# Designing an antibody Fv against Shewanella PTS sugar transporter subunit IIA

Target sequence: MIIEFSQGKLVVTPFEIQCRLNVSKVVLTAMVDDIKCIAERLLIIADAGAVRWSIQLDNNQQFYETIEVLGIAPE

Starting heavy chain (HC) and light chain (LC), each numbered sequentially: VH: EVQLQQSGAELVKPGASVKLSCTASGFDITDRAIHWVKQRPEQGLEWIGRIFPIIGTAKYDPKFQGKATITADTSSNTAYLQLSSLTSEDTAVYYCARWFSAYYWGQGTTLTVSS VL: DIVLTQSQKFMSTSVGDRVSVTCKASQNVESYLAWYQQKPGQSPKALIYSASTPFSGVPDRFTGSGSGTDFTLTISNVQSEDLAEYFCQQYSVYGSTFGGGTKLEIK

The predicted pose of the binder on its target:
Amino acid sequence: MIIEFSQGKLVVTPFEIQCRLNVSKVVLTAMVDDIKCIAERLLIIADAGAVRWSIQLDNNQQFYETIEVLGIAPE
Amino acid sequence: EVQLQQSGAELVKPGASVKLSCTASGFDITDRAIHWVKQRPEQGLEWIGRIFPIIGTAKYDPKFQGKATITADTSSNTAYLQLSSLTSEDTAVYYCARWFSAYYWGQGTTLTVSS
Amino acid sequence: DIVLTQSQKFMSTSVGDRVSVTCKASQNVESYLAWYQQKPGQSPKALIYSASTPFSGVPDRFTGSGSGTDFTLTISNVQSEDLAEYFCQQYSVYGSTFGGGTKLEIK
Repeated sequence: MIIEFSQGKLVVTPFEIQCRLNVSKVVLTAMVDDIKCIAERLLIIADAGAVRWSIQLDNNQQFYETIEVLGIAPE
Repeated sequence: EVQLQQSGAELVKPGASVKLSCTASGFDITDRAIHWVKQRPEQGLEWIGRIFPIIGTAKYDPKFQGKATITADTSSNTAYLQLSSLTSEDTAVYYCARWFSAYYWGQGTTLTVSS
Repeated sequence: DIVLTQSQKFMSTSVGDRVSVTCKASQNVESYLAWYQQKPGQSPKALIYSASTPFSGVPDRFTGSGSGTDFTLTISNVQSEDLAEYFCQQYSVYGSTFGGGTKLEIK
């Protein structure tokens, strides 16, 4: 599933997420085991040890569509 | 440590229903989607559906609509697969899994449908 | 429905050999393909995701390749413990599907 948001695009699957940032052209990836989702801030946080990143989504619709596909409850 | 413990083998007659269980330990089933997979030797693995308990609804492969009902009981930390109107085609091993993350599959439940 | 075809139902090999298991998708699944190993009497275990990325703890002799519709799991320097059934899975669309499996026998 592709979710467009203000900073770029998310490609979301039950296994992994890919975030393609518009301005920097950075591509961020993480597997679901390394992901946390924070509802209060609409944050997707990935921490695979060597690299840690987070992105903030724009609204509740984007956030809940993302976690529904990932199968990860928000904190 | 994360584990998925499935209920024991079942021997049931055609036309009956059965309810298979999958109890999680090491995590809360409200935290992750739980999937069900059917395995037969000649047909391989088939995805039945999944439940994501925080949303409260299950999703199914079209082939299992009307055959399978997936539910969860958060108080017992258990997911269930109910199969109705059983036929010999339902004879299989059934797995529950926390999808792909750290390889948490249950040990499987053998269902035999025989007259 | 996306159909995954593993044309090799059975393969026989020897310790130390190199073997390749193939998987063909009926539609483009990009790189959203996983490989599983199932040893006799055990539940499936994931080896590879994203076509070529190994899960933590998977031996280096297991490598995945391909994209789109044609995928390969290669086992180099086959070991006796690699006796298993291997199957592919696509997760590019809602309602994942699996290949029919390939049983690897070790002489």

Every structure and outcome here comes from computer modelling, not from measurement.

## Trial 1

How does the starting design, our first reference, respond to HC Ala33 to Arg, HC Arg50 to Gln and LC Phe55 to Gly?

Prediction: The combination is expected to reduce affinity sharply and is dropped. In the reference, HC Ala33 makes a backbone hydrogen bond with target Gly71, HC Arg50 forms a salt bridge with target Glu68, and LC Phe55 rests against target Phe15 and Met31. The variant cannot be placed reliably. Crowding, lost charge pairing and lost hydrophobic surface could each contribute.

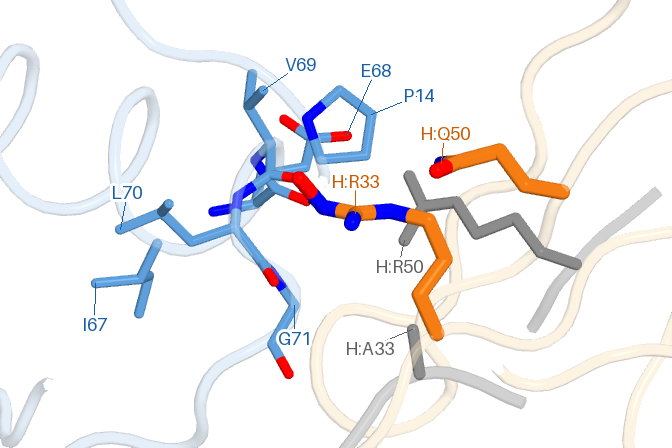
HC Ala33 to Arg and Arg50 to Gln near target Glu68 and Gly71, with old side chains gray, new ones orange and target residues blue. Only one of the repeated predictions is pictured each time, with dashes for its possible hydrogen bonds; the text counts only contacts that most of the models share.

## Trial 2

What follows from HC Phe100 to Leu, Ser101 to Ala and Ala102 to Leu, all in CDR-H3?

Prediction: The variant performs about equally in silico, so the reference stays. HC Leu100 keeps the contact with target Phe15 and adds Val32, while HC Trp99 also meets Phe15. HC Ala101 touches target Asp33 but cannot make serine's hydrogen bond, and HC Leu102 finds no lasting partner. Gains and losses may cancel.

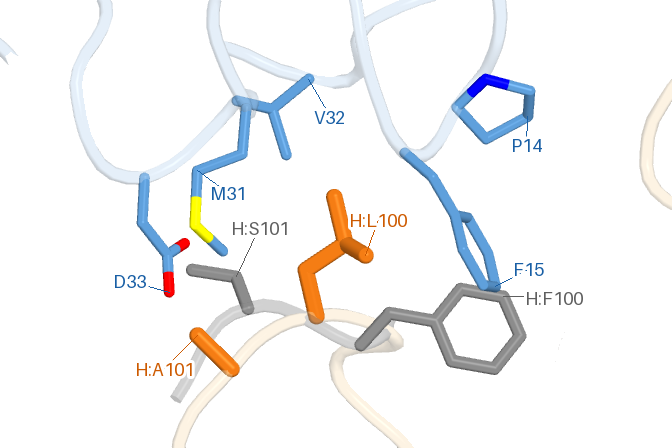
HC Phe100 to Leu and Ser101 to Ala near target Phe15, Val32 and Asp33.

## Trial 3

What does HC Phe52 to Asn do in CDR-H2?

Prediction: It is predicted to weaken binding and is not kept. The phenylalanine ring lies across target Glu68, Gly71, Ile72 and Ala73, whereas asparagine offers only a hydrogen bond to the Gly71 backbone. HC Arg32 and Arg50 gain hydrogen bonds to the target backbone, and LC Phe55 leaves target Phe15. The new polar contacts apparently cannot replace the ring's broad packing.

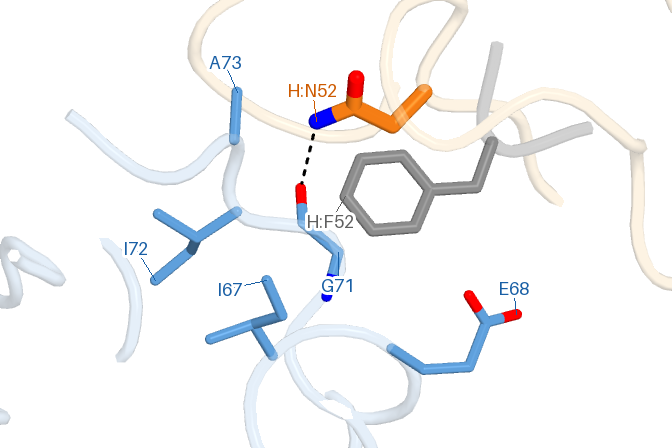
HC Phe52 to Asn near target Glu68, Gly71, Ile72 and Ala73.

## Trial 4

How does LC Tyr91 to Leu, in CDR-L3, affect the complex?

Prediction: A large destabilization is predicted, and the reference stands. Tyrosine packs against target Thr13 and Phe15 and hydrogen-bonds to Glu16. Leucine has neither the flat ring nor the hydroxyl, and no dependable binding arrangement emerges. The site probably needs tyrosine's mix of packing and polarity.

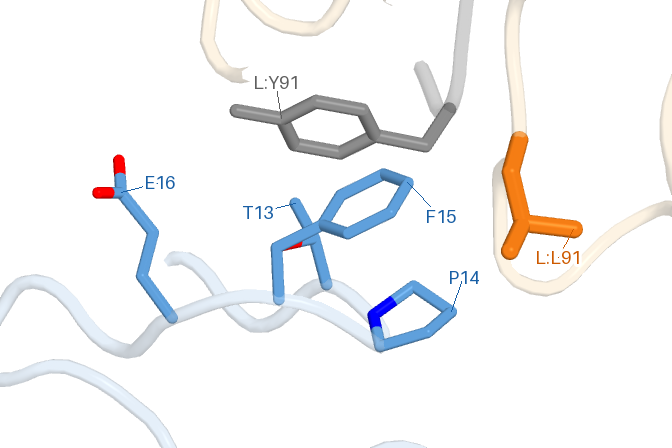
LC Tyr91 to Leu near target Thr13, Phe15 and Glu16.

## Trial 5

What is the effect of HC Phe52 to Tyr?

Prediction: This variant underperforms badly in silico and is discarded. The substitution adds only a hydroxyl to the ring that covers target Glu68 and Gly71 through Ala73, yet the model no longer settles on a complex. The hydroxyl may lack room or be costly to bury. Together with the asparagine result, this suggests a snug site suited to a nonpolar ring.

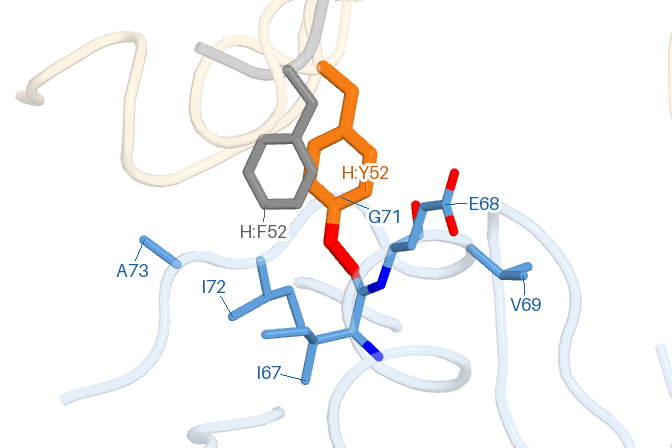
HC Phe52 to Tyr near target Glu68, Gly71, Ile72 and Ala73.

## Trial 6

How does HC Ile55 to Leu fare in CDR-H2?

Prediction: It is expected to enhance affinity and becomes the reference. Isoleucine touches only target Glu68, while leucine also reaches Tyr64 and Ile67 on the same helix. Branching farther from the backbone seems to fit this surface better. HC Phe52 gains target Ile67, HC Thr57 hydrogen-bonds to Glu68, and HC Trp99 meets Phe15. The HC Lys59 salt bridge to Glu68 and the LC Phe55 contact with Phe15 are lost.

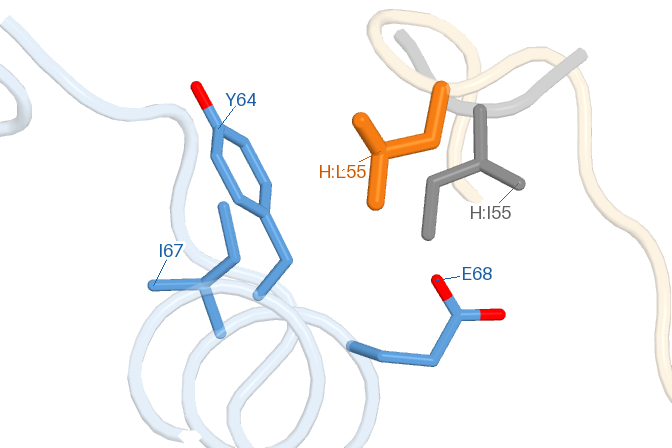
HC Ile55 to Leu near target Tyr64, Ile67 and Glu68.

## Trial 7

What happens with LC Ser50 to Asp in CDR-L2?

Prediction: Binding is predicted to weaken severely, so serine stays. It only grazes target Glu16, but aspartate would put a negative charge beside that carboxylate. Repulsion is a plausible cause, though the modelled complex is too uncertain to show it.

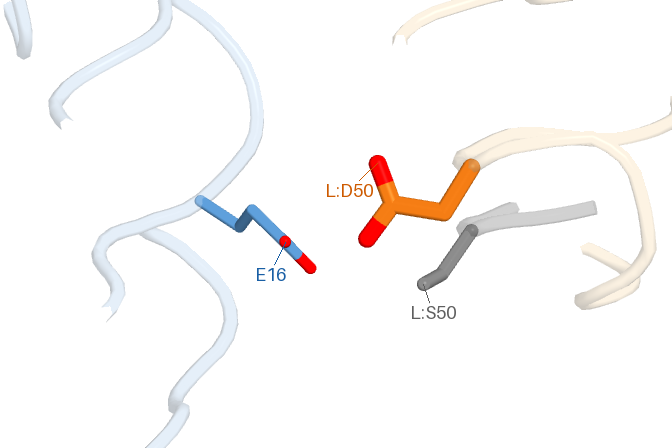
LC Ser50 to Asp near target Glu16.

## Trial 8

What comes of HC Ile54 to Thr in CDR-H2?

Prediction: Expected affinity is essentially unchanged, and the reference is retained. Both side chains touch target Ala73, although HC Phe52 loses its contact with target Ile67. Threonine is branched like isoleucine and seems able to supply the same modest packing.

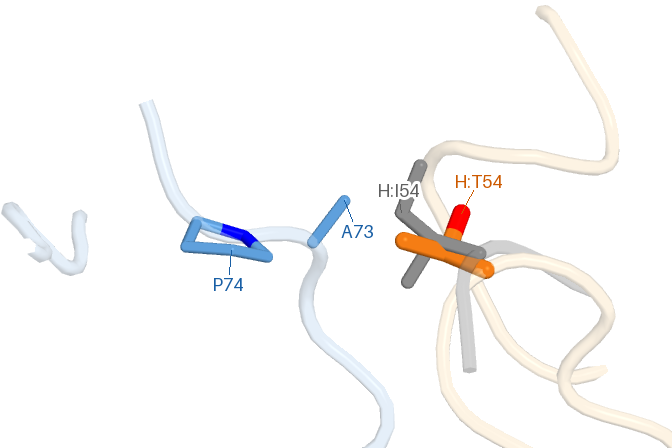
HC Ile54 to Thr near target Ala73 and Pro74.

## Trial 9

How does the complex respond to HC Ala33 to Val in CDR-H1?

Prediction: The substitution is predicted to destabilize it and is set aside. Valine still touches target Gly71, but the backbone hydrogen bond disappears. So do the HC Arg50 salt bridge to target Glu68 and the packing of HC Arg32 on Ile72 and HC Phe52 on Ala73. HC Lys59 and Asp31 pick up target Glu68 and Ala73, respectively. The extra bulk probably pushes the two backbones out of register.

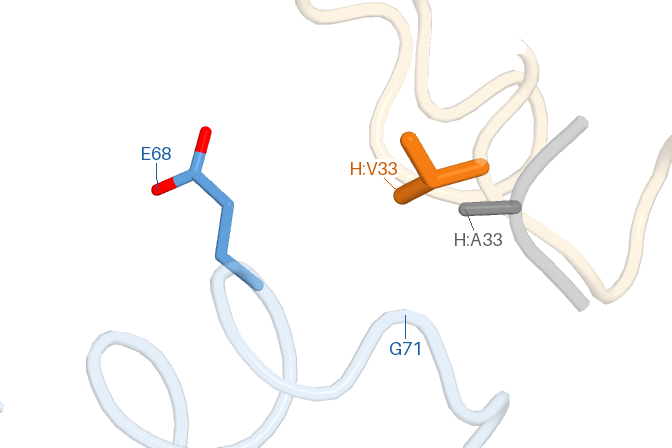
HC Ala33 to Val near target Glu68 and Gly71.

## Trial 10

What results from combining HC Thr30 to Trp, LC Tyr49 to Leu and LC Tyr91 to Leu?

Prediction: A steep reduction in affinity is expected, and none is carried forward. In the reference, HC Thr30 brushes target Ala73, framework residue LC Tyr49 lies against target Met31, and LC Tyr91 engages target Thr13, Phe15 and Glu16. The variant has no trustworthy placement. LC Leu91 alone was similarly disruptive in trial 4, so little can be learned about the other two.

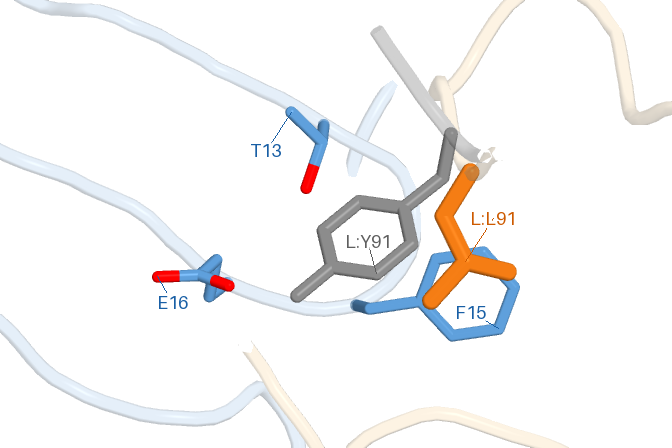
LC Tyr91 to Leu near target Thr13, Phe15 and Glu16, with the variant overlaid on the reference pose.

## Trial 11

What does HC Arg32 to Tyr do in CDR-H1?

Prediction: It underperforms in silico, leaving the reference in place. Arginine packs against target Ile72, while tyrosine here only skims Gly71. HC Asp31 gains packing on target Ala73, but in this setting that seems too little to replace the Ile72 contact.

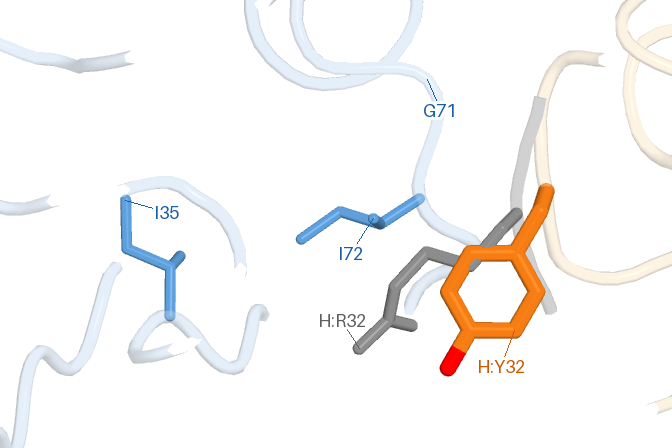
HC Arg32 to Tyr near target Ile35, Gly71 and Ile72.

## Trial 12

How do HC Thr30 to Ser, Ala33 to Pro and Trp99 to Tyr act together?

Prediction: They are predicted to weaken binding and are not adopted. HC Ser30, like threonine, hardly touches target Ala73. Proline has no backbone NH, and the hydrogen bond with target Gly71 vanishes. HC Tyr99 trades packing on target Phe15 for a hydrogen bond to the Leu70 backbone. HC Arg32, Phe52 and Thr57 also lose contacts, while HC Lys59 and LC Tyr49 gain some. Proline is a reasonable suspect, but its effect is not isolated.

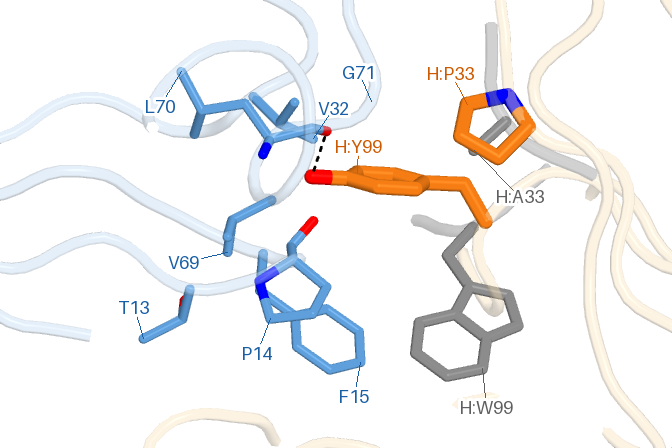
HC Trp99 to Tyr and Ala33 to Pro near target Phe15, Leu70 and Gly71.

## Trial 13

What follows from HC Asp31 to Gln in CDR-H1?

Prediction: Computed stability stays about the same, as does the reference. The hydrogen bond with target Ala73 runs between backbones and survives, which probably explains the tolerance. HC Phe52 loses target Ile67 at no evident cost.

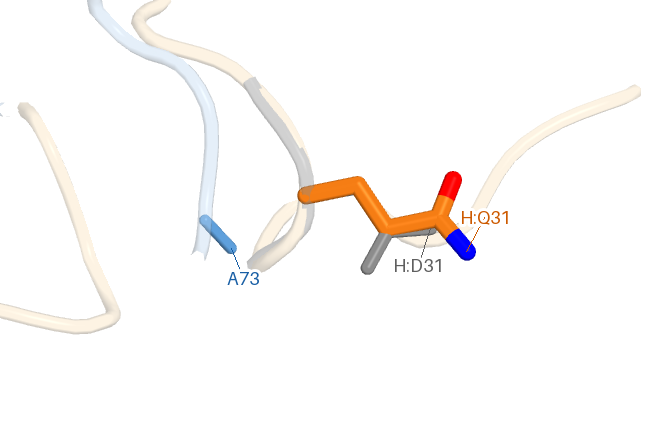
HC Asp31 to Gln near target Ala73.

## Trial 14

What is the effect of HC Arg32 to Gln?

Prediction: It is expected to reduce affinity and is dropped. Like tyrosine in trial 11, glutamine gives up target Ile72 and only grazes Gly71. HC Phe52 also loses target Ile67 and Ala73, though HC Asp31 gains packing on Ala73. Both results suggest that reaching Ile72 matters.

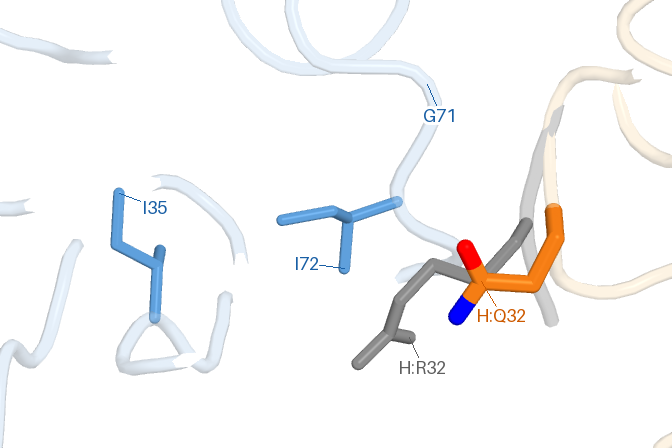
HC Arg32 to Gln near target Ile35, Gly71 and Ile72.

## Trial 15

How does HC Ala33 to Tyr fare?

Prediction: It is predicted to destabilize the complex greatly, so alanine remains. Alanine sits directly against target Gly71, with their backbones hydrogen-bonded, and the tyrosine variant yields no credible complex. Every larger residue tried here, alone or in combination, has fared worse, which points to a shortage of space.

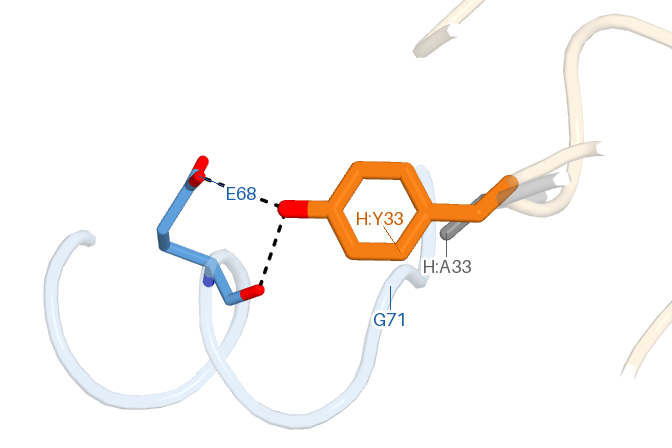
HC Ala33 to Tyr near target Glu68 and Gly71.

## Trial 16

What happens with HC Ile54 to Tyr?

Prediction: The variant outperforms the reference in silico and replaces it. Isoleucine touches only target Ala73, whereas tyrosine spans Ile67, Ala73 and Pro74. HC Asp31 adds packing on Ala73, and HC Lys59 regains its salt bridge with target Glu68. Since threonine made no real difference, the benefit probably comes from the ring's reach across this nonpolar patch.

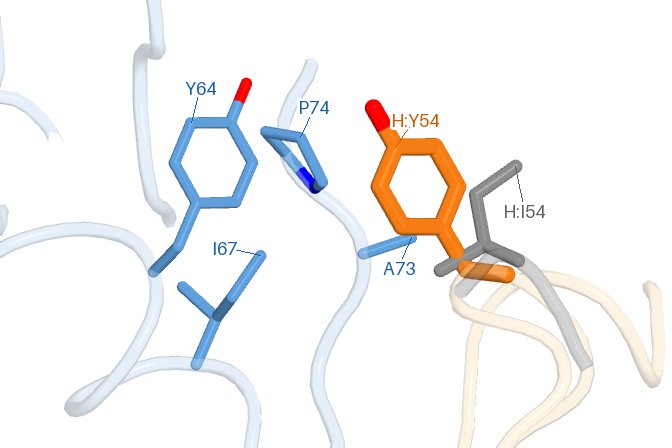
HC Ile54 to Tyr near target Ile67, Ala73 and Pro74.

## Trial 17

What comes of LC Ser50 to Leu?

Prediction: Weaker binding is predicted, and the reference holds. Leucine, like serine, makes only glancing contact with target Glu16. Elsewhere, HC Lys59 loses target Glu68 and HC Phe100 loses target Val32. The local contacts do not explain the decline, though a nonpolar side chain is an unlikely partner for a carboxylate.

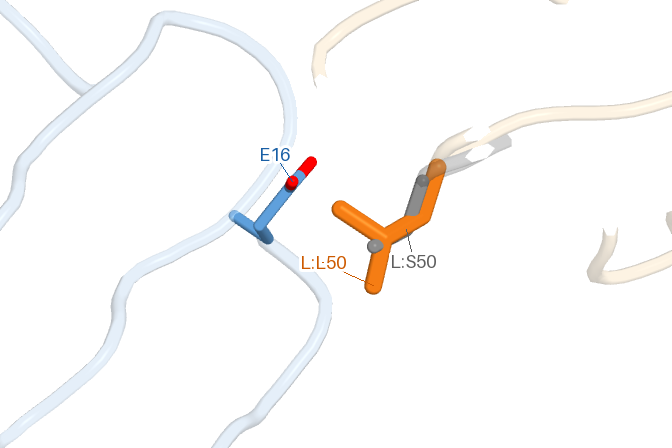
LC Ser50 to Leu near target Glu16.

## Trial 18

What results from HC Arg32 to Tyr, HC Phe100 to Gly and LC Thr53 to Lys together?

Prediction: The combination is predicted to strengthen binding and becomes the reference. HC Tyr32 lacks the salt bridge that arginine now makes with target Asp33 but, unlike in trial 11, packs against Ile72. HC Gly100 gives up packing on target Phe15 and Val32, only brushing Pro14 and Phe15. LC Lys53 comes just within reach of target Thr29.

LC Ser50 gains a hydrogen bond to target Glu16 and HC Leu55 packs on Ile67, while HC Thr57 loses packing on Glu68 and HC Lys59 loses its salt bridge. Removing the HC Phe100 ring may let neighboring loops settle differently, but no single substitution can be credited.

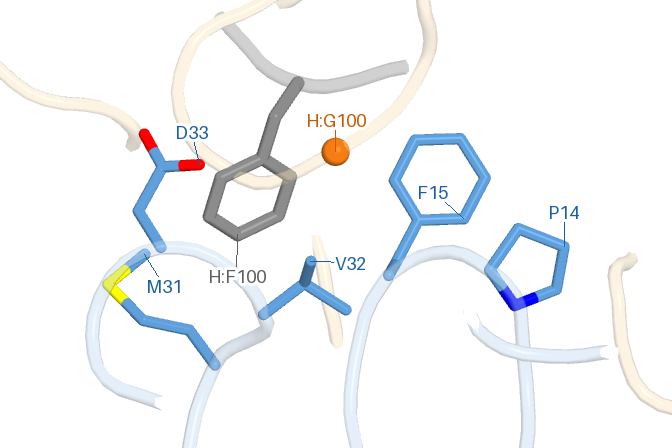
HC Phe100 to Gly near target Pro14, Phe15, Val32 and Asp33.

## The final design

The best design overall comes from trial 18 and far outperforms the start in silico, with a confidently modelled interface. It carries HC Arg32 to Tyr, Ile54 to Tyr, Ile55 to Leu and Phe100 to Gly, plus LC Thr53 to Lys.

Final sequence: VH: EVQLQQSGAELVKPGASVKLSCTASGFDITDYAIHWVKQRPEQGLEWIGRIFPYLGTAKYDPKFQGKATITADTSSNTAYLQLSSLTSEDTAVYYCARWGSAYYWGQGTTLTVSS VL: DIVLTQSQKFMSTSVGDRVSVTCKASQNVESYLAWYQQKPGQSPKALIYSASKPFSGVPDRFTGSGSGTDFTLTISNVQSEDLAEYFCQQYSVYGSTFGGGTKLEIK

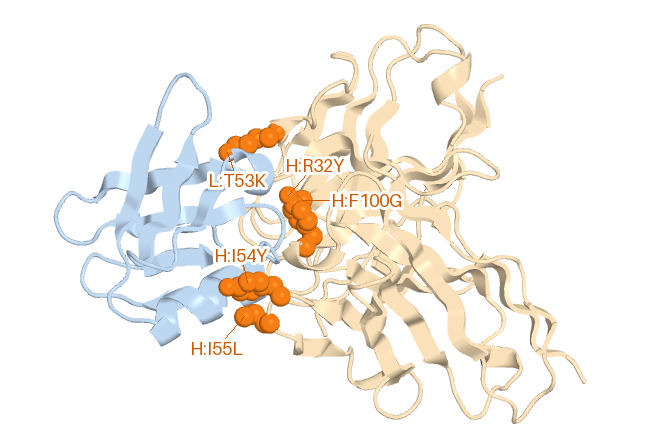
The final complex, with the target pale blue, the binder pale orange and side chains that differ from the start as orange spheres.

## What this target wants from a binder

Along target Tyr64 to Pro74, the predictions favor close packing: phenylalanine at HC position 52, tyrosine at 54 and leucine at 55. HC Ala33 and Asp31 pair with the target backbone at Gly71 and Ala73, and HC position 32 does best when it reaches Ile72. HC Arg50 and Thr57 supply polar partners for target Glu68, while the HC Lys59 salt bridge appears dispensable.

Around target Thr13 to Glu16, the predictions favor LC Tyr91 for packing and hydrogen bonding, with a small, polar serine at LC position 50. HC Trp99 and LC Tyr32 and Phe55 add aromatic contacts there. Nearby, LC Tyr49 covers target Met31, and HC Ser101 hydrogen-bonds to target Asp33.

The predictions argue against extra bulk at HC position 33, polar groups at HC 52, leucine at LC 91, and acidic or bulky nonpolar residues at LC 50. Tyrosine at HC 32 is favored only in the final combination, so it should be judged together with its accompanying substitutions.